The target is an ESAT-6-like protein from Nocardia. The binding site is a long, mostly helical surface, with hydrophobic and small residues interspersed with a few charged ones.

Target sequence: MVDYSRDFAFDIDELDQLISRSDGFIGFLADSLDGINNRIATIQQNWHGSAAVAQEDAYREWASGAAAVIDGLTQMYNAAVTARDAYSQAADTNLRMSGG

The starting design, a 73-residue minibinder: MSEEEKFKKVFKKLKKKFKNNPSLKKKVIKVFKAILILIKFLKKFADSNPGDEELKEYKEKLEEAFDDFMDNV

Predicted complex (target, then binder):
Amino acid sequence: MVDYSRDFAFDIDELDQLISRSDGFIGFLADSLDGINNRIATIQQNWHGSAAVAQEDAYREWASGAAAVIDGLTQMYNAAVTARDAYSQAADTNLRMSGG
Amino acid sequence: MSEEEKFKKVFKKLKKKFKNNPSLKKKVIKVFKAILILIKFLKKFADSNPGDEELKEYKEKLEEAFDDFMDNV
Repeated sequence: MVDYSRDFAFDIDELDQLISRSDGFIGFLADSLDGINNRIATIQQNWHGSAAVAQEDAYREWASGAAAVIDGLTQMYNAAVTARDAYSQAADTNLRMSGG
Repeated sequence: MSEEEKFKKVFKKLKKKFKNNPSLKKKVIKVFKAILILIKFLKKFADSNPGDEELKEYKEKLEEAFDDFMDNV
């Protein structure tokens, strides 16, 4: 027999931690990626010929991956907030119901 | 423990931990896969440019931030 309430209680604490960590991580990551992108652009100015072509391809993959990480973190943050709010609304509804 | 083994353990833990919230589980796993790929690319750039101290510092800072994020999921 599955304890349904235990699973949901764990999810709330987990959601609060995920929301807080994601917000801080998104900001830090965005700053770090901007700095890294500047370094890569500077390094690429020193590459010529076939080496420059290979590094341009790697840079495109890096830039795409960086965008995917930021977008994914934002979507994860929003999903965690939505789930936590749903739990809060359910709890408020139960408390506000009269007569029981 | 190698980085590869660490990431495999993290993915197993995430799949178990978010079993009851599949929409959130998908998004968390997607993010961790994307971060893993990004760290691999950054390491490749840093290893190819060992004299670039600023790139090395950004790599180290990002790896530390990622480890901290993984520990708190």

All structures and binding changes here are computational predictions, unconfirmed by experiment.

At the start, binder helix 2 lays a hydrophobic stripe, Leu24 through Phe45, along the target, while helix 3 runs from target Arg39 past Phe25 to Arg21. Each round modifies the parent, meaning the best design so far.

Round 1, I35L/Y58F, is predicted to be deleterious. In the parent, binder Ile35 meets target Phe25 and Val69, and binder Tyr58 lies along target Ser32, Gly35, Ile36 and Arg39. The variant cannot be placed reliably, so it is unclear whether the altered branching or the missing hydroxyl matters.

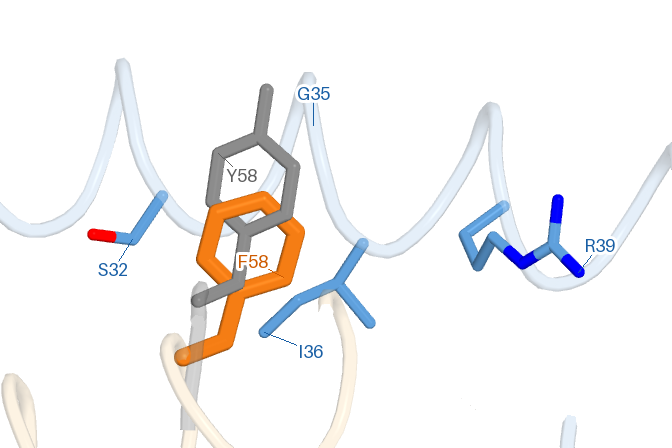
Y58F beside target Ser32, Gly35, Ile36 and Arg39, with the old side chain gray, the new one orange and target residues blue. Only one of the repeated predictions is pictured each time, with dashes for its possible hydrogen bonds; some don't hold up in repeat predictions, and the text doesn't count them.

Round 2 tries V28K/D68Q, and the prediction is strongly deleterious. Binder Val28 originally touches target Met76, while binder Asp68 forms a salt bridge with target Arg21. No dependable pose emerges, but adding charge at a greasy contact and removing an ion pair could both hurt.

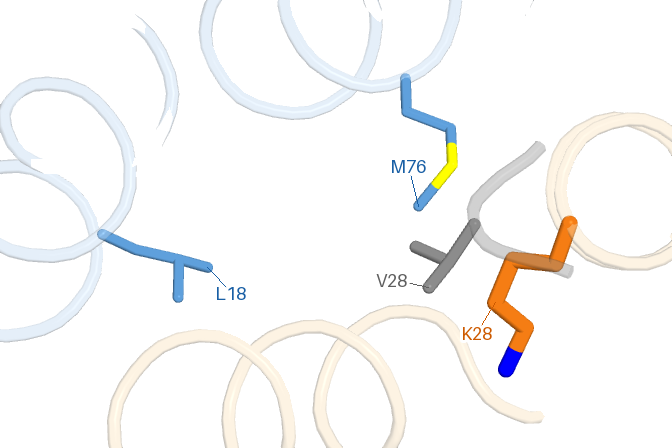
V28K with target Leu18 and Met76.

In round 3, L24A/L62M is predicted to be deleterious. Binder Leu24 rests against target Leu18 and Ala79, whereas alanine only grazes target Leu15. On helix 3, methionine keeps target Leu29 and adds Phe25 and Phe28, which perhaps cannot repay the loss at position 24.

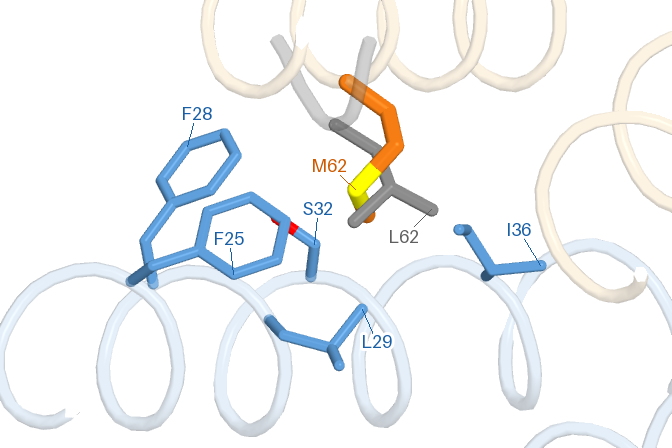
L62M among target Phe25, Phe28, Leu29, Ser32 and Ile36.

Round 4 brings F18Y/V28I, which is predicted to be beneficial and becomes the parent. On binder helix 1, Phe18 has no consistent partner, but tyrosine reaches target Leu18. Binder Ile28 keeps valine's contact with target Met76 while adding a carbon. Fuller coverage of this hydrophobic patch may explain the gain, though neither swap is tested alone.

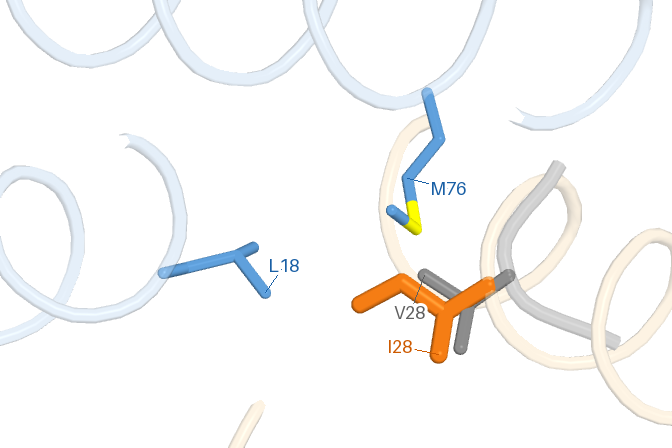
V28I with target Leu18 and Met76.

For round 5, F45L/L55I/F69L, the predicted effect is strongly deleterious. The parent's Phe45 contacts target Ile40 and Ala58, its Leu55 is only loosely engaged, and its Phe69 spans target Arg21, Ser22, Phe25 and Met76. Removing both rings may leave too little packing, but there is no trustworthy pose to check.

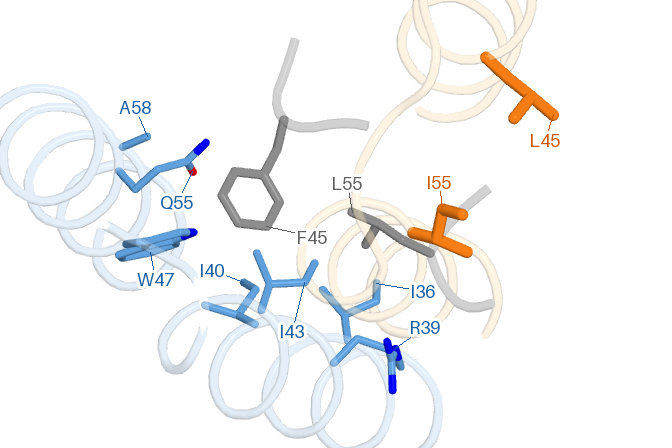
F45L/L55I overlaid on the parent's pose, near target Ile36, Arg39, Ile40, Ile43 and Ala58.

Round 6, K17Y/L24S, is also predicted to be strongly deleterious. Tyrosine cannot replace the salt bridge from binder Lys17 to target Glu14, and serine is a small, polar substitute for a leucine seated against target Leu18, Ala79 and Ala80. Either could be responsible, and the variant's placement is uncertain.

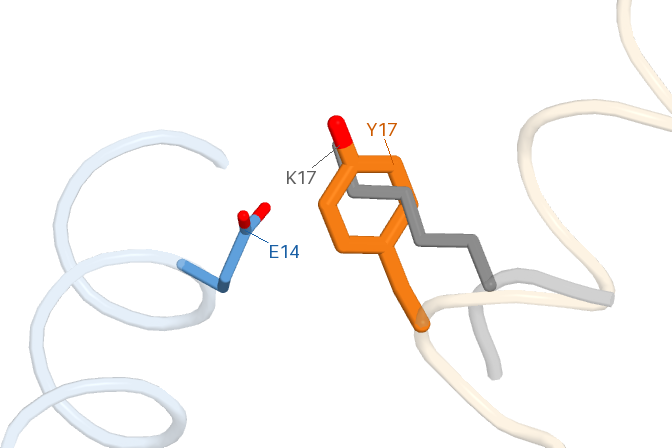
K17Y overlaid on the parent's pose, beside target Glu14.

Round 7 combines N20E/K27W/E54Q, with a strongly deleterious predicted result. Binder loop position 20 skims target Tyr87 either way. Tryptophan keeps lysine's contacts with target Gln75 and Met76 but trades Ala79 for Gly72. Binder Gln54 offers target Arg39 a hydrogen bond in place of a salt bridge. That may contribute, although the contacts hardly explain so large a drop.

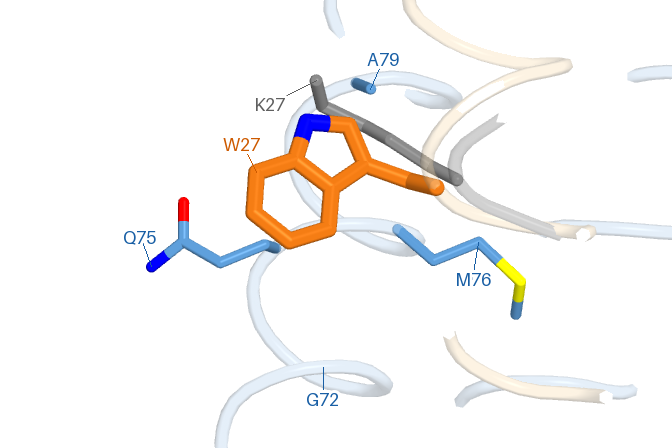
K27W with target Gly72, Gln75, Met76 and Ala79.

I28L/L55Y/Y58L, in round 8, is predicted to be strongly deleterious. It changes the branching next to target Met76 and exchanges the leucine and tyrosine facing target Ile36 and Arg39. The ring may fit poorly at its new position, but the complex is too uncertain to say.

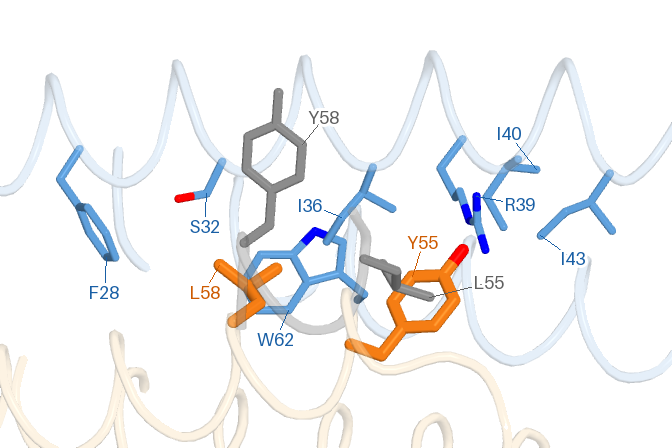
L55Y/Y58L near target Ser32, Ile36, Arg39, Ile40 and Ile43.

Round 9 makes F41S/F45L, a pair predicted to be beneficial and carried forward. Binder Ser41 keeps target Glu61 but gives up phenylalanine's contact with Trp62. One turn along helix 2, Leu45 retains target Ile40 and Ala58 and adds Trp47, Tyr59 and Trp62. Binder Ser48 and Asn49 also gain hydrogen bonds to target Gln55.

Less bulk plausibly lets this end of the helix settle closer. F45L also appears in round 5, so its companions evidently matter.

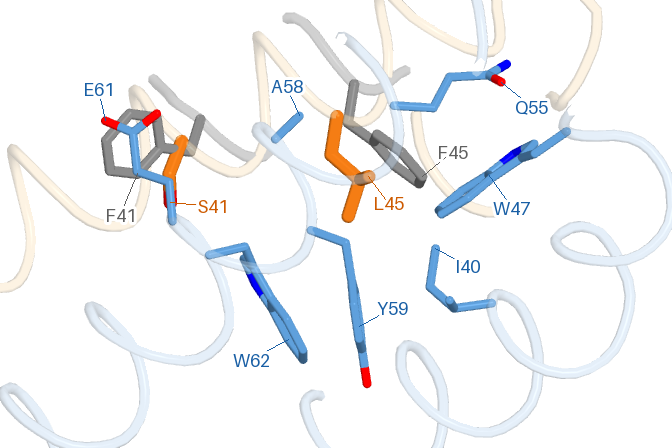
F41S/F45L among target Ile40, Trp47, Gln55, Ala58, Tyr59, Glu61 and Trp62.

In round 10, the prediction for L24Y/A65G is strongly deleterious. Binder Tyr24 keeps leucine's partners and adds a hydrogen bond to the backbone of target Met76, but binder Tyr18 loses target Leu18 and binder Lys27 loses target Met76. The larger ring may be displacing its neighbors. Meanwhile, glycine nearly abandons alanine's contacts with target Phe25 and Phe28, and could destabilize helix 3.

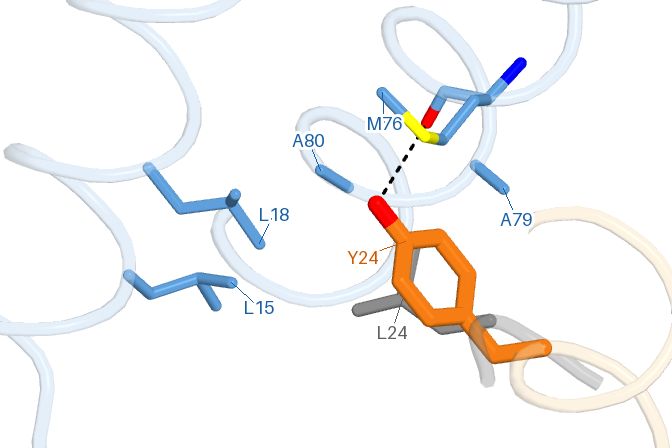
L24Y with target Leu15, Leu18, Met76, Ala79 and Ala80.

Round 11, A34M/I35E, is predicted to be neutral, so the parent stays. Methionine extends alanine's contact with target Val69 to include Ala68. Glutamate loses isoleucine's contact with target Phe25 and only brushes Val69. A gain may offset a loss, or both positions may be fairly tolerant.

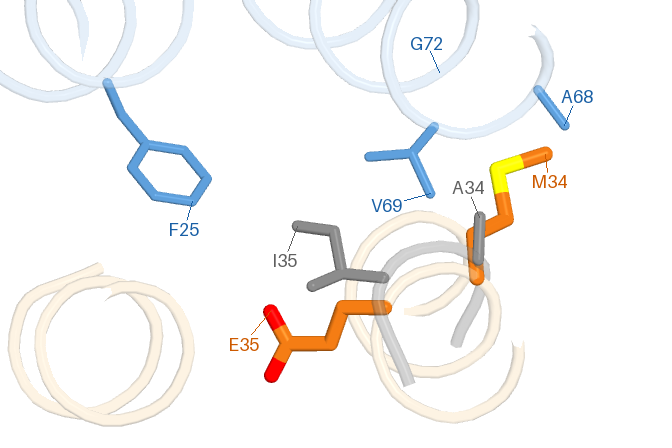
A34M/I35E beside target Phe25, Ala68, Val69 and Gly72.

Round 12 introduces I35M/L42Y/L45V and is predicted to be deleterious. Binder Met35 still meets target Phe25 and Val69, and binder Tyr42 still meets target Ile36 and Trp62. Valine, however, lacks leucine's contacts with target Trp47 and Tyr59, and binder Asn49 loses its hydrogen bond to that tryptophan. Shorter reach at position 45 is a reasonable suspect.

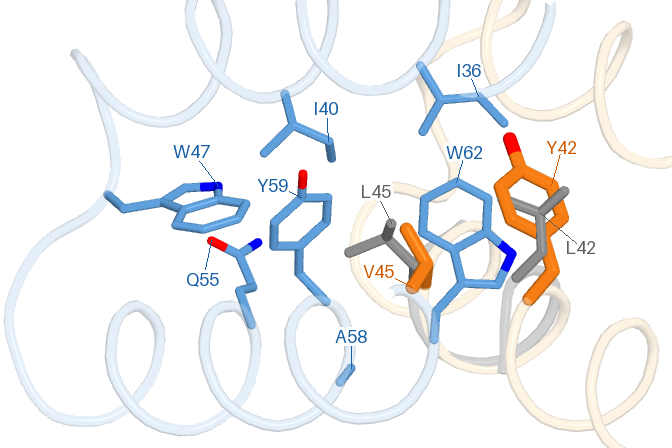
L42Y/L45V among target Ile36, Ile40, Trp47, Ala58, Tyr59 and Trp62.

With A34L/A65E/F69Y, round 13 is predicted to be beneficial and supplies the new parent. Binder Leu34 touches target Ala68 as well as Val69. Binder Glu65 keeps alanine's contacts with target Phe25 and Phe28, presumably through its methylene groups. Binder Tyr69 loses target Met76 but stays against Arg21, Ser22 and Phe25, now hydrogen-bonding to the serine. A ring with a polar tip seems suited to this mixed patch, though the gain belongs to the swaps as a set.

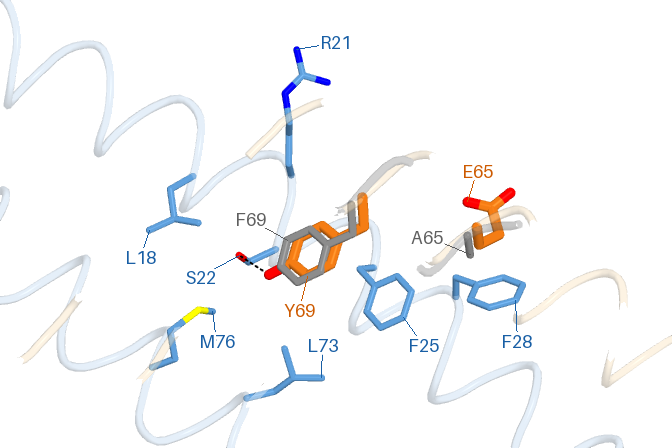
A65E/F69Y with target Arg21, Ser22, Phe25, Phe28 and Met76.

Round 14 tests L24Y/L62T/F66E, predicted to be strongly deleterious. This time binder Tyr24 trades target Ala79 and Ala80 for Met76. Binder Tyr18 and Lys27 lose the same contacts as in round 10, again suggesting crowding. On helix 3, lightly engaged hydrophobic residues give way to Thr62, against target Phe28, and Glu66, grazing target Phe25. Their polarity may add to the cost.

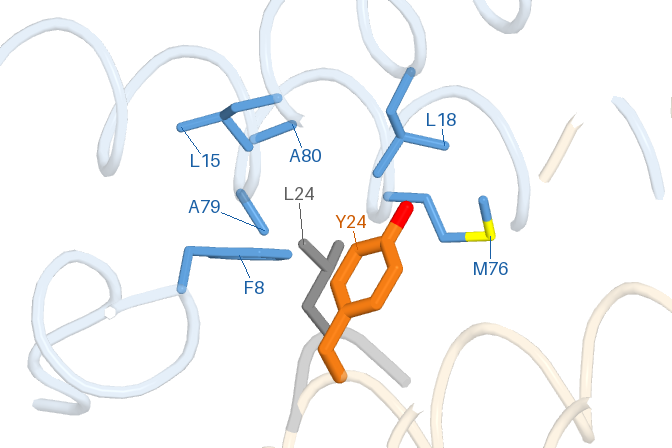
L24Y near target Phe8, Leu15, Leu18, Met76, Ala79 and Ala80.

For M70F/N72E in round 15, the prediction is deleterious. Binder position 70 makes no lasting target contact with either side chain. Binder Glu72 adds a salt bridge to asparagine's contact with target Arg21, plus a backbone hydrogen bond to target Gln17. These apparent gains leave the result unexplained.

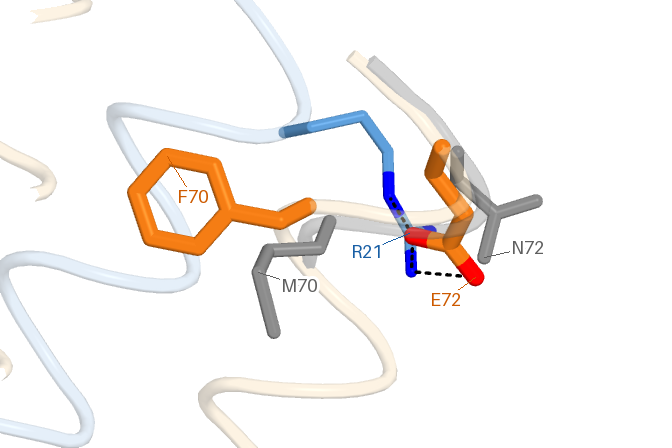
M70F/N72E with target Arg21.

Round 16, K61R/E63S, is predicted to be neutral and is not kept. Arginine leans on target Phe28 as lysine does, and binder position 63 has no regular partner before or after, consistent with little change.

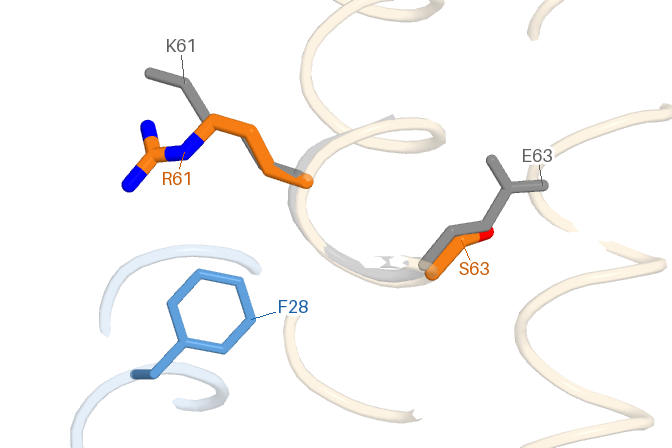
K61R/E63S with target Phe28.

The best design is the one from round 13, carrying F18Y/V28I/A34L/F41S/F45L/A65E/F69Y. It is predicted to bind far better than the start, and its interface is modelled with confidence.

Final sequence: MSEEEKFKKVFKKLKKKYKNNPSLKKKIIKVFKLILILIKSLKKLADSNPGDEELKEYKEKLEEEFDDYMDNV

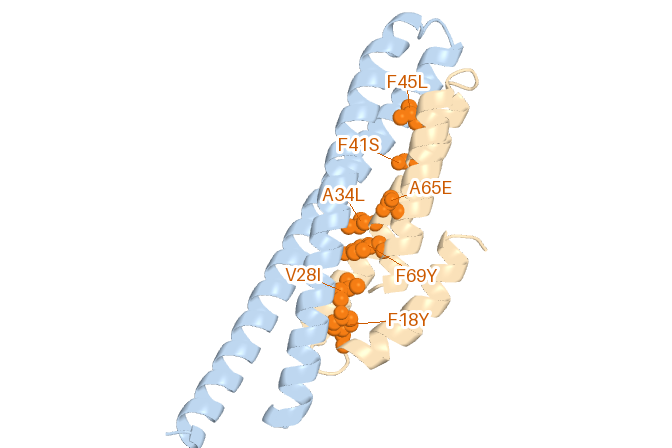
The final complex, with the target pale blue, the binder pale orange and side chains that differ from the start as orange spheres.

Against this target, the predictions favor a mostly aliphatic stripe on binder helix 2. Leu24 and Ile28 cover the patch around target Leu18, Met76 and Ala79. Binder Val31, Leu34, Ile35 and Leu38 follow the surface around target Val69 and Gly72. Binder Leu42 and Leu45 meet target Trp62, with a small residue alongside at binder position 41.

Around that stripe, the favored design has tyrosines at binder positions 18, 58 and 69, facing target Leu18, Ile36 and Ser22 respectively. It also matches the target's charges, with binder Lys17 opposite target Glu14, binder Lys44 opposite target Glu61, and binder Asp52 and Glu54 opposite target Arg39.

Since every round bundles swaps, the cautions are inferences. The predictions argue against shrinking binder Leu24 or making it tyrosine, placing lysine at 28, shortening Leu45 to valine, replacing Tyr58, putting glycine at 65 and removing existing salt bridges. They favor side chains that fit their patch while leaving their neighbors room to keep their own contacts.